Biochemist: The target is the putative LytTR family DNA-binding protein from Flavihumibacter petaseus, possibly a single domain of it, and the binder is a nanobody.
Target sequence: MENETIMQIDQIWVRKRGSLIPVPVMAIQYISVVNQHCMIHAGEFTLQVRYNLGTLQEWLPNDVFFRVHRKYVVNAKFVTTLRRNSVNIGEMQFPLSRANRRRLFEVLSQNRIGRRRRKASKPGLGA
Starting nanobody: DVQLVESGGGLVQPGGSLRLSCAASESIAGWNNVAWYRQGPGEQRELVAVILKSGKTDYADSVKGRFTISRDNAKNMVYLLMSNLRPEDTAVYYCNRRFSGPWGQGTQVTVSS

Predicted starting complex, target first:
Amino acid sequence: MENETIMQIDQIWVRKRGSLIPVPVMAIQYISVVNQHCMIHAGEFTLQVRYNLGTLQEWLPNDVFFRVHRKYVVNAKFVTTLRRNSVNIGEMQFPLSRANRRRLFEVLSQNRIGRRRRKASKPGLGA
Amino acid sequence: DVQLVESGGGLVQPGGSLRLSCAASESIAGWNNVAWYRQGPGEQRELVAVILKSGKTDYADSVKGRFTISRDNAKNMVYLLMSNLRPEDTAVYYCNRRFSGPWGQGTQVTVSS
């Protein structure tokens, strides 16, 4: 019940030093697994939650949050660099499989201002 | 962009039933979640029901036991079966992928004697 309640709002409410703190889902930069706990990274804050990563991921929009590794989910809106086998959010680098790279690249390409579909042109204009 | 078109609303008496439909412009099979929301006059939009890719569902307390969300991935459709309708269910109903996209026009449900 507690898990379902937190995932039904546009914010998650997480405990930090005895206080409940609202974190808008779209402000989450990435989620990591440390030991057996999910750590939500939102700006300067790292917040522990009582969910496994797969369960938490099910409640997040998968056109924004991508499972790039068994221990990491990243928010595409915060990606700063997409490499062959990794992805960056600022200085943080995450391993990235070929299949996940393809999906992430598709989303990042759709967000480009002025992007056009050109059959005769190389797609590199969107990257 | 994905377009979602709601339909199936109308005028119904208390205790009645309606089935709302939501047609997607692309395949929904890979979507982690889709939800129904509603907004009554002068009220904030509220989450009514959500269905996950796995088939797991959840409902607002005000509609539990009366509403059923379902999805048909083959037809790119999401449904909300509403039964035992009450006047307080009067609202414009919207479907959307949670945390995503622009809202459609919605479909009006009016429950009145």

Structural biologist: Everything here is computed, not measured: the structures are modelled, and the binding outcomes are predictions from a model's own score of the interface.

Biochemist: Counting residues straight along each chain, what is the expected affinity change for the R98G + F99Y variant? Both positions are in CDR3.

Structural biologist: A predicted decrease, so the starting design remains the working design. There, the binder's Arg98 hydrogen-bonds to the backbone of target Met7, and Phe99 packs against target Ile9, Asp10, Val25 and Pro61. The variant has no pose the model trusts. Glycine has no side chain to replace arginine's, which may be the problem, but the two mutations can't be separated.

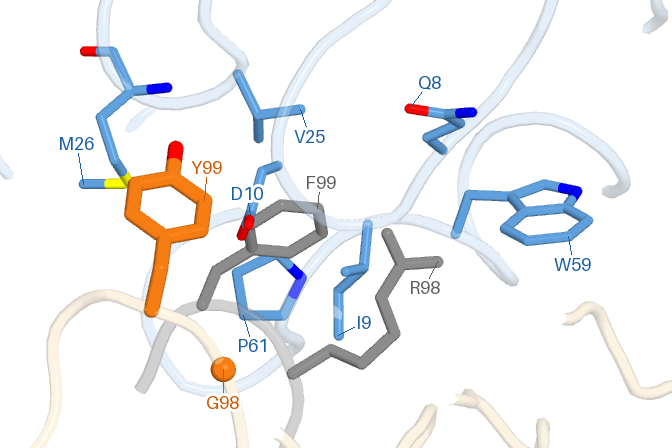
Close-up of R98G + F99Y, with the old side chains in gray, the new ones in orange and target residues including Ile9, Asp10, Val25 and Pro61 in blue. The close-ups each come from a single predicted structure, whose polar contacts are dashed; the text counts only contacts that most of the models share.

Biochemist: Would it be possible for you to tell me how binding shifts, if at all, with the D58Y + F99Y variant? Residue 58 is in CDR2.

Structural biologist: It is predicted to shift upward, and this becomes the working design. Asp58 had only marginal contact with target Glu4 and Trp59, whereas Tyr58 packs on Met7, Gln8, Ile9 and Trp59. Tyr99 now sits against Asp10, Val25 and Met26. The whole pose moves too, bringing the binder's Asn33 onto Pro61. Swapping an acid for an aromatic ring plausibly suits this largely nonpolar patch, though the gain belongs to the pair.

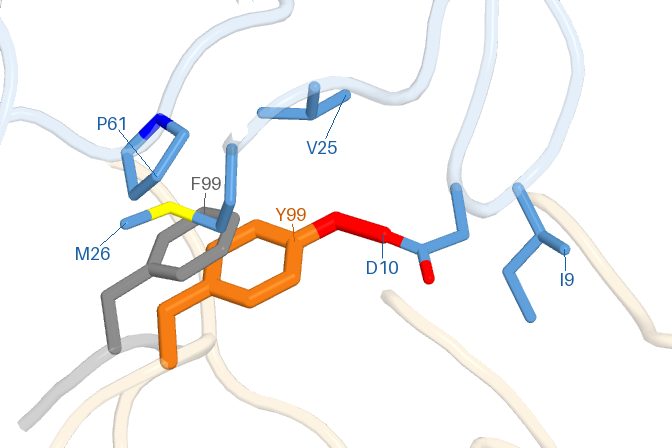
Close-up of F99Y, the old binder laid onto the new pose, with target residues Ile9, Asp10, Val25, Met26 and Pro61.

Biochemist: I'm planning to introduce L52I + R98Y, one mutation in CDR2 and one in CDR3. What happens to binding?

Structural biologist: Binding is predicted to decrease sharply, so the working design stands. In it, Leu52 packs on target Trp59, while Arg98 hydrogen-bonds to the backbone of Ile9 and Trp59 and packs on Pro61. No reliable pose survives the change. Losing arginine's charge and reach may matter; leucine to isoleucine is a subtle swap, and the contacts don't reveal its share.

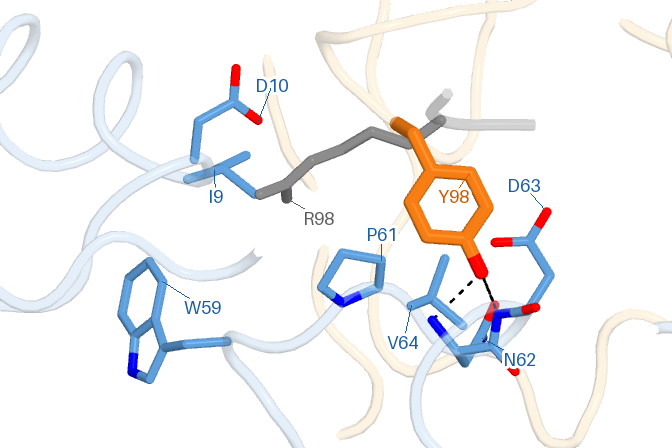
Close-up of R98Y, with target residues including Ile9, Trp59, Pro61 and Asp63.

Biochemist: Quick sanity check on Y58H + S100D: gain, loss, or wash?

Structural biologist: Gain, by prediction, and the working design now carries both. His58 keeps Trp59 but gives up Met7, Gln8 and Ile9. In CDR3, Ser100 hydrogen-bonded to target Asp63; Asp100 instead forms a salt bridge with target Lys77 and packs on Met26. With the pose shifted, the binder's Arg98 also pairs with Asp63. The likeliest reason is better charge matching, but the contacts can't apportion credit.

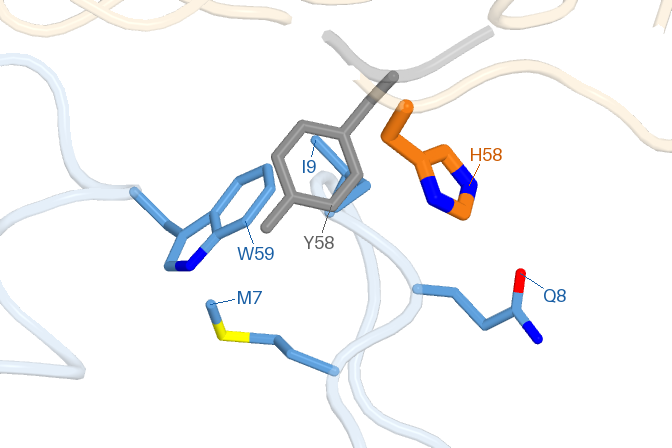
Close-up of Y58H, with target residues Met7, Gln8, Ile9 and Trp59.

Biochemist: With respect to the target, does the H58L + Y99T variant bind more tightly than the working design?

Structural biologist: No; predicted binding is far weaker, and neither mutation is kept. Leu58 still packs on Trp59, as His58 did. Tyr99 had been touching Ile9, Asp10 and Pro61 and hydrogen-bonding to the backbone of Trp59; Thr99 keeps only Asp10. Threonine is probably too small to cover that surface. Hydrogen bonds from the binder's Asn33 and Tyr37 disappear as well.

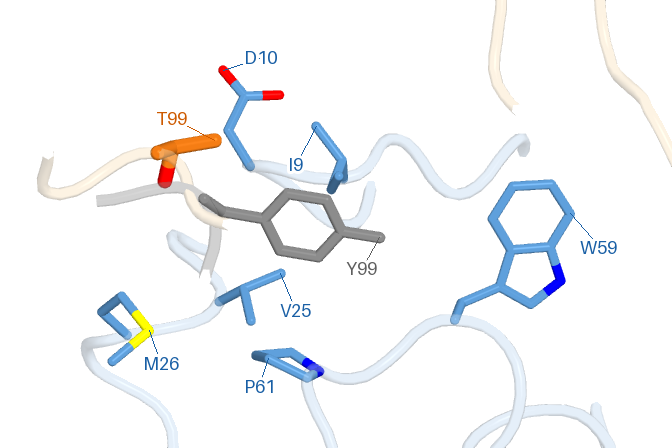
Close-up of Y99T, with target residues including Ile9, Asp10, Trp59 and Pro61.

Biochemist: Is N33I + H58Y something I'd regret ordering, binding-wise? Residue 33 is in CDR1.

Structural biologist: Not on the predictions, which have binding improving; this is the new working design. Asn33 hydrogen-bonded to the backbone of target Trp59 and Leu60. Ile33 trades that for packing on Trp59 and Pro61, and Tyr58 packs on Ile9 as well as Trp59. Two more nonpolar contacts with a nonpolar surface is a reasonable explanation, shared between the mutations.

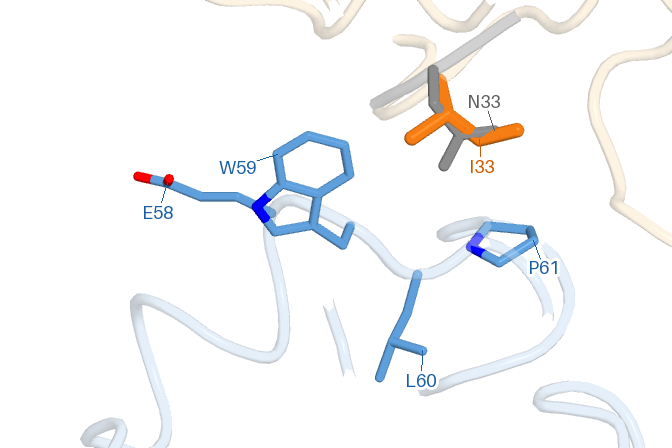
Close-up of N33I, with target residues Glu58, Trp59, Leu60 and Pro61.

Biochemist: What is the expected affinity change for the I33W + R97K variant?

Structural biologist: A large predicted decrease, so Ile33 and Arg97 stay. Arg97, in CDR3, hydrogen-bonds to target Asn62 and both packs on and salt-bridges Asp63. The variant has no dependable pose. Lysine keeps the positive charge, so charge alone doesn't account for the loss; tryptophan's bulk at 33 may contribute.

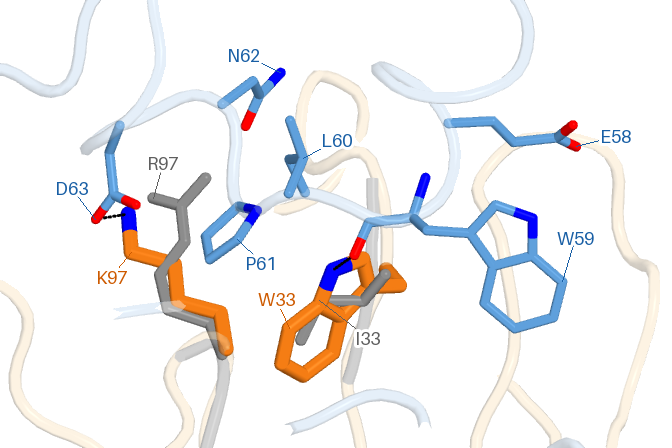
Close-up of I33W + R97K, with target residues including Trp59, Pro61, Asn62 and Asp63.

Biochemist: Would it be possible for you to tell me how binding shifts, if at all, with I33W + Y58V?

Structural biologist: It shifts far downward in the predictions, leaving the working design unchanged. Trp33 actually touches more of the target: Ile9, Trp59 and Pro61, plus a hydrogen bond to Trp59's backbone. Val58, however, keeps Trp59 and loses Ile9. The pose shifts, and the binder's Tyr37 loses its hydrogen bond to Asp10. Perhaps the large indole displaces neighbouring contacts.

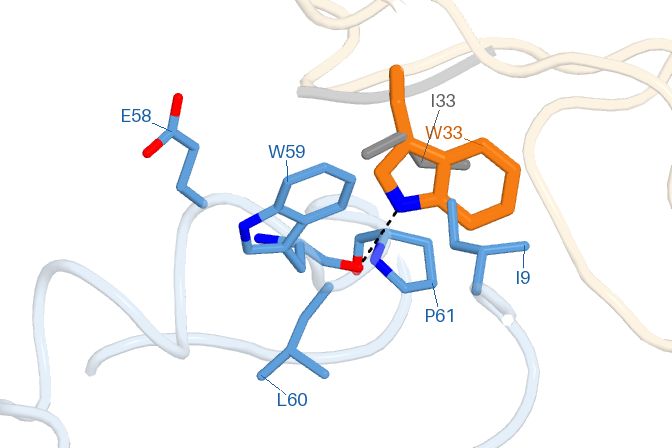
Close-up of I33W, with target residues Ile9, Glu58, Trp59, Leu60 and Pro61.

Biochemist: I'm planning to introduce Y58V + D100Y. What happens to binding?

Structural biologist: Binding is predicted to decrease, and the working design holds. Val58 still packs on Ile9 and Trp59, just as Tyr58 does. Tyr100 keeps Met26 but loses Asp100's salt bridge with target Lys77. That missing charge pair is the clearest candidate for the loss, though valine's smaller surface could play a part.

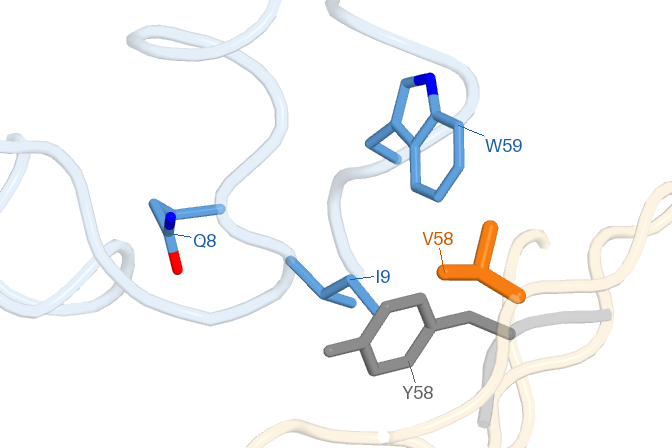
Close-up of Y58V, with target residues Gln8, Ile9 and Trp59.

Biochemist: Quick sanity check on G30H + R98F: gain, loss, or wash? Residue 30 is in CDR1.

Structural biologist: Loss, and a large one by prediction, so both original residues remain. Gly30 hydrogen-bonds through its backbone to target Asn62. Arg98 packs on Pro61 and Val64 and salt-bridges Asp63, despite sitting near the like-charged Lys77. The variant yields no trustworthy pose. Phenylalanine can't form that charge pair, and histidine adds bulk where glycine had none; either may be to blame.

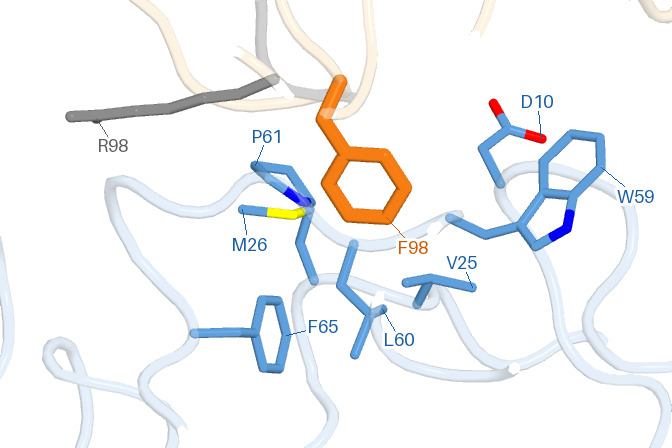
Close-up of R98F, the variant laid onto the earlier design's pose, with target residues including Asp10, Trp59 and Pro61.

Biochemist: With respect to the target, does the I33W + R97Y variant bind more tightly than the working design?

Structural biologist: No; binding is predicted to be far weaker, and the working design is retained. Ile33's packing on Trp59 and Pro61 and Arg97's links to Asn62 and Asp63 have no confidently modelled replacement. Tyrosine lacks the positive charge to pair with Asp63, a likely cost on top of whatever Trp33 does.

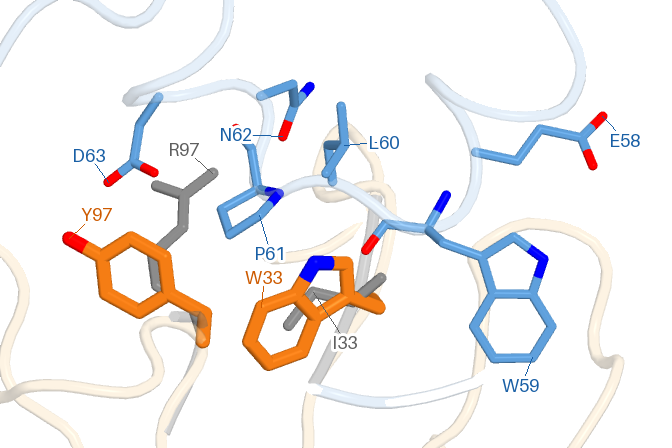
Close-up of I33W + R97Y, the variant laid onto the earlier design's pose, with target residues including Trp59, Pro61, Asn62 and Asp63.

Biochemist: Is L52K + Y99N something I'd regret ordering, binding-wise?

Structural biologist: Probably; predicted binding gets much worse, so neither is adopted. Leu52 packs on target Glu58 and Trp59. Tyr99 packs on Asp10, Val25, Met26 and Pro61 and hydrogen-bonds to Trp59's backbone. The variant's pose can't be relied on. Asparagine has no aromatic ring to cover that surface, which may be what hurts; Lys52's effect is unresolved.

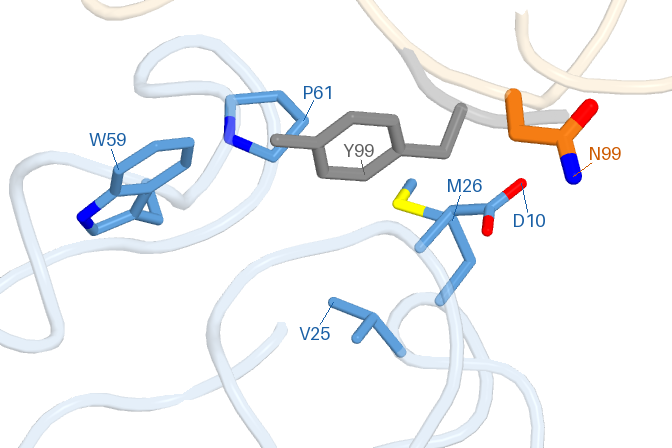
Close-up of Y99N, the variant laid onto the earlier design's pose, with target residues Asp10, Val25, Met26, Trp59 and Pro61.

Biochemist: What is the expected affinity change for the L52M + Y99D variant?

Structural biologist: A steep predicted decrease; Leu52 and Tyr99 stay in the working design. Again the model settles on no convincing pose. Aspartate loses the ring and would bring negative charge to a site beside target Asp10, so repulsion is plausible. Methionine is still nonpolar, and its contribution can't be read.

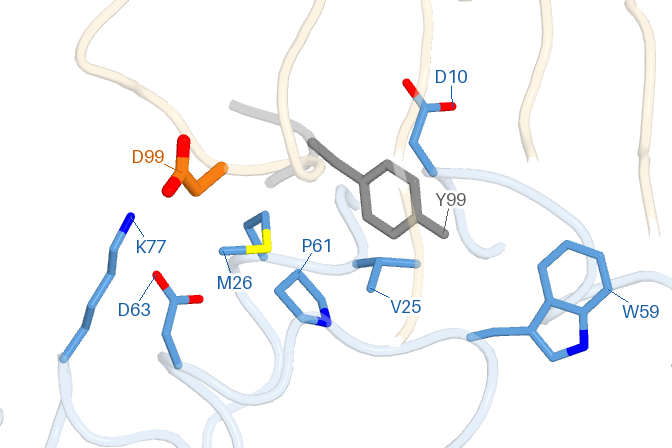
Close-up of Y99D, the variant laid onto the earlier design's pose, with target residues including Asp10, Val25, Met26 and Pro61.

Biochemist: Would it be possible for you to tell me how binding shifts, if at all, with I33Q + R97H?

Structural biologist: It shifts strongly downward, by prediction, and isn't carried forward. Gln33 only grazes Glu58, Trp59 and Pro61, where Ile33 packs firmly. His97 keeps a hydrogen bond to Asp63 but loses the salt bridge and the link to Asn62. A polar side chain on a greasy patch and a weakened charge pair could both be costly.

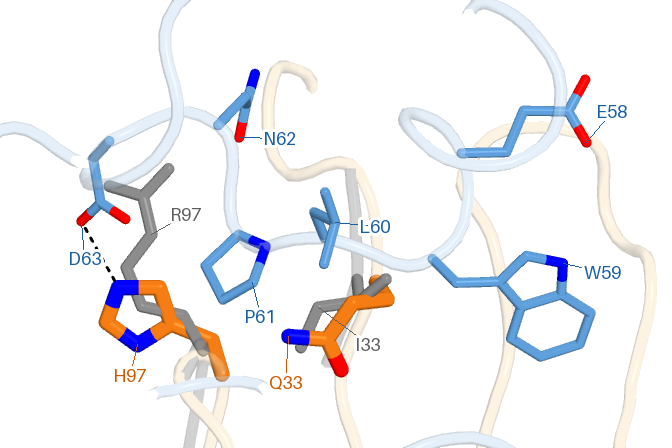
Close-up of I33Q + R97H, with target residues including Trp59, Pro61, Asn62 and Asp63.

Biochemist: I'm planning to introduce N32M + I33F, both in CDR1. What happens to binding?

Structural biologist: Binding is predicted to drop severely, so the working design is unchanged. Asn32's side chain hydrogen-bonds to the backbone of target Gln57 and Leu60, and its own backbone bonds to Asn62. The variant gives no confident placement. Methionine can't supply those side-chain hydrogen bonds, a probable factor, while Phe33's part is unclear.

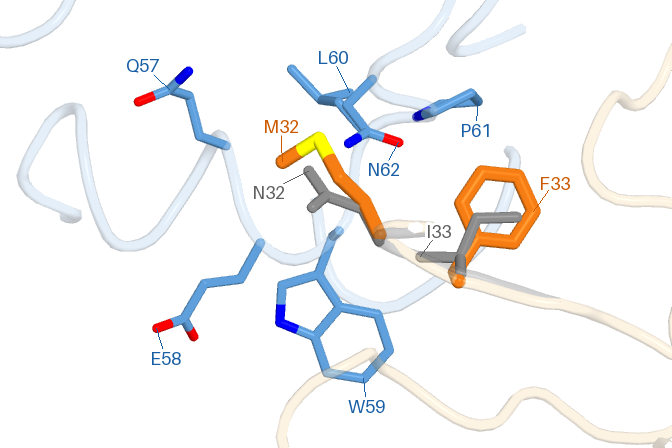
Close-up of N32M + I33F, the variant laid onto the earlier design's pose, with target residues including Gln57, Trp59, Leu60 and Asn62.

Biochemist: Quick sanity check on K56P + R97N: gain, loss, or wash? Residue 56 is in CDR2.

Structural biologist: Loss, by prediction, and both mutations are dropped. Lys56 packs on target Trp59; Pro56 has no lasting contact. Asn97 has only faint contact with Pro61 and Asp63, in place of Arg97's salt bridge and hydrogen bond. The missing positive charge opposite Asp63 probably matters, but the proline may too.

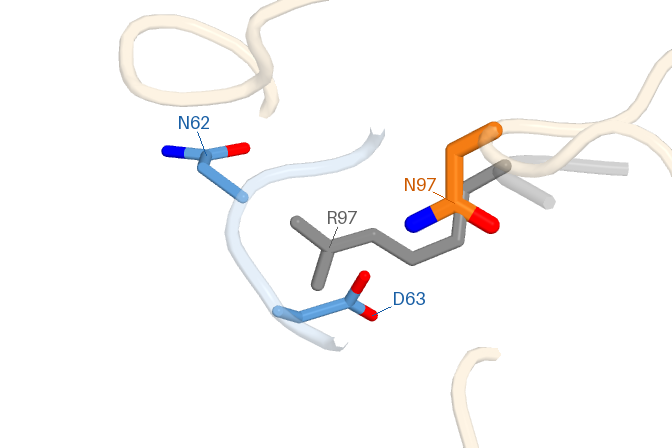
Close-up of R97N, with target residues Asn62 and Asp63.

Biochemist: With respect to the target, does the I33Y + D100G variant bind more tightly than the working design?

Structural biologist: No; it is predicted to bind far more weakly. Ile33's packing and Asp100's contacts with Met26 and Lys77 aren't reproduced in any pose the model is sure of. Glycine can't make the salt bridge to Lys77, a likely part of the loss.

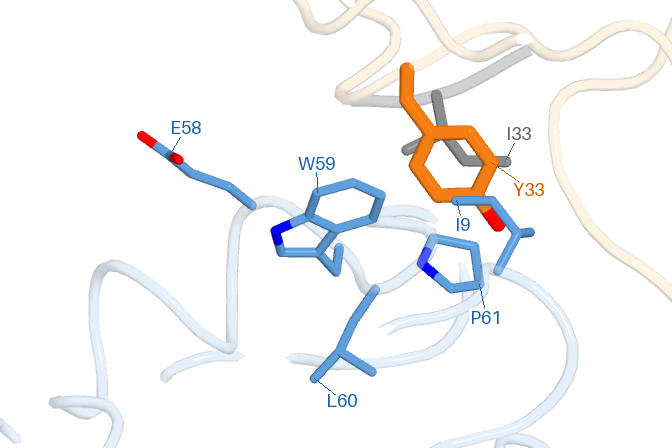
Close-up of I33Y, with target residues Ile9, Glu58, Trp59, Leu60 and Pro61.

Biochemist: So which design comes out on top, and how far has it moved?

Structural biologist: The N33I + H58Y variant. Relative to the start it carries N33I, D58Y, F99Y and S100D, and it is predicted to bind far better.
Final nanobody: DVQLVESGGGLVQPGGSLRLSCAASESIAGWNIVAWYRQGPGEQRELVAVILKSGKTYYADSVKGRFTISRDNAKNMVYLLMSNLRPEDTAVYYCNRRYDGPWGQGTQVTVSS

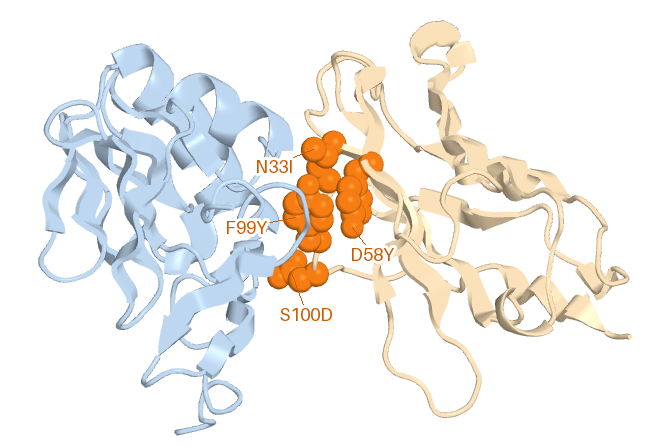
The whole final complex, with the target in pale blue, the binder in pale orange and the side chains that differ from the start as orange spheres.

Biochemist: What does this target want from a binder?

Structural biologist: The predictions favor nonpolar and aromatic cover over target Ile9, Val25, Met26, Trp59 and Pro61, framed by matched charges. At 33, isoleucine is preferred; every variant with tryptophan, phenylalanine, tyrosine or glutamine there fares worse. At 99, keep tyrosine and avoid threonine, asparagine or aspartate. Tyrosine also serves well at 58, although histidine appeared in one improved variant. Leu52 is best left alone, and so is Lys56.

For charge, keep Arg97 and Arg98 facing target Asp63, and Asp100 facing Lys77. Even lysine at 97 came with a large predicted loss. Keep Asn32 for its hydrogen bonds and Gly30 for its backbone contact with Asn62.

Biochemist: How firmly should I hold those rules?

Structural biologist: Loosely, position by position. Every variant paired two mutations, so no single one is isolated. The recurring patterns, at 33, 97, 98 and 99, deserve the most weight; those at 30, 32 and 56 rest on one variant each.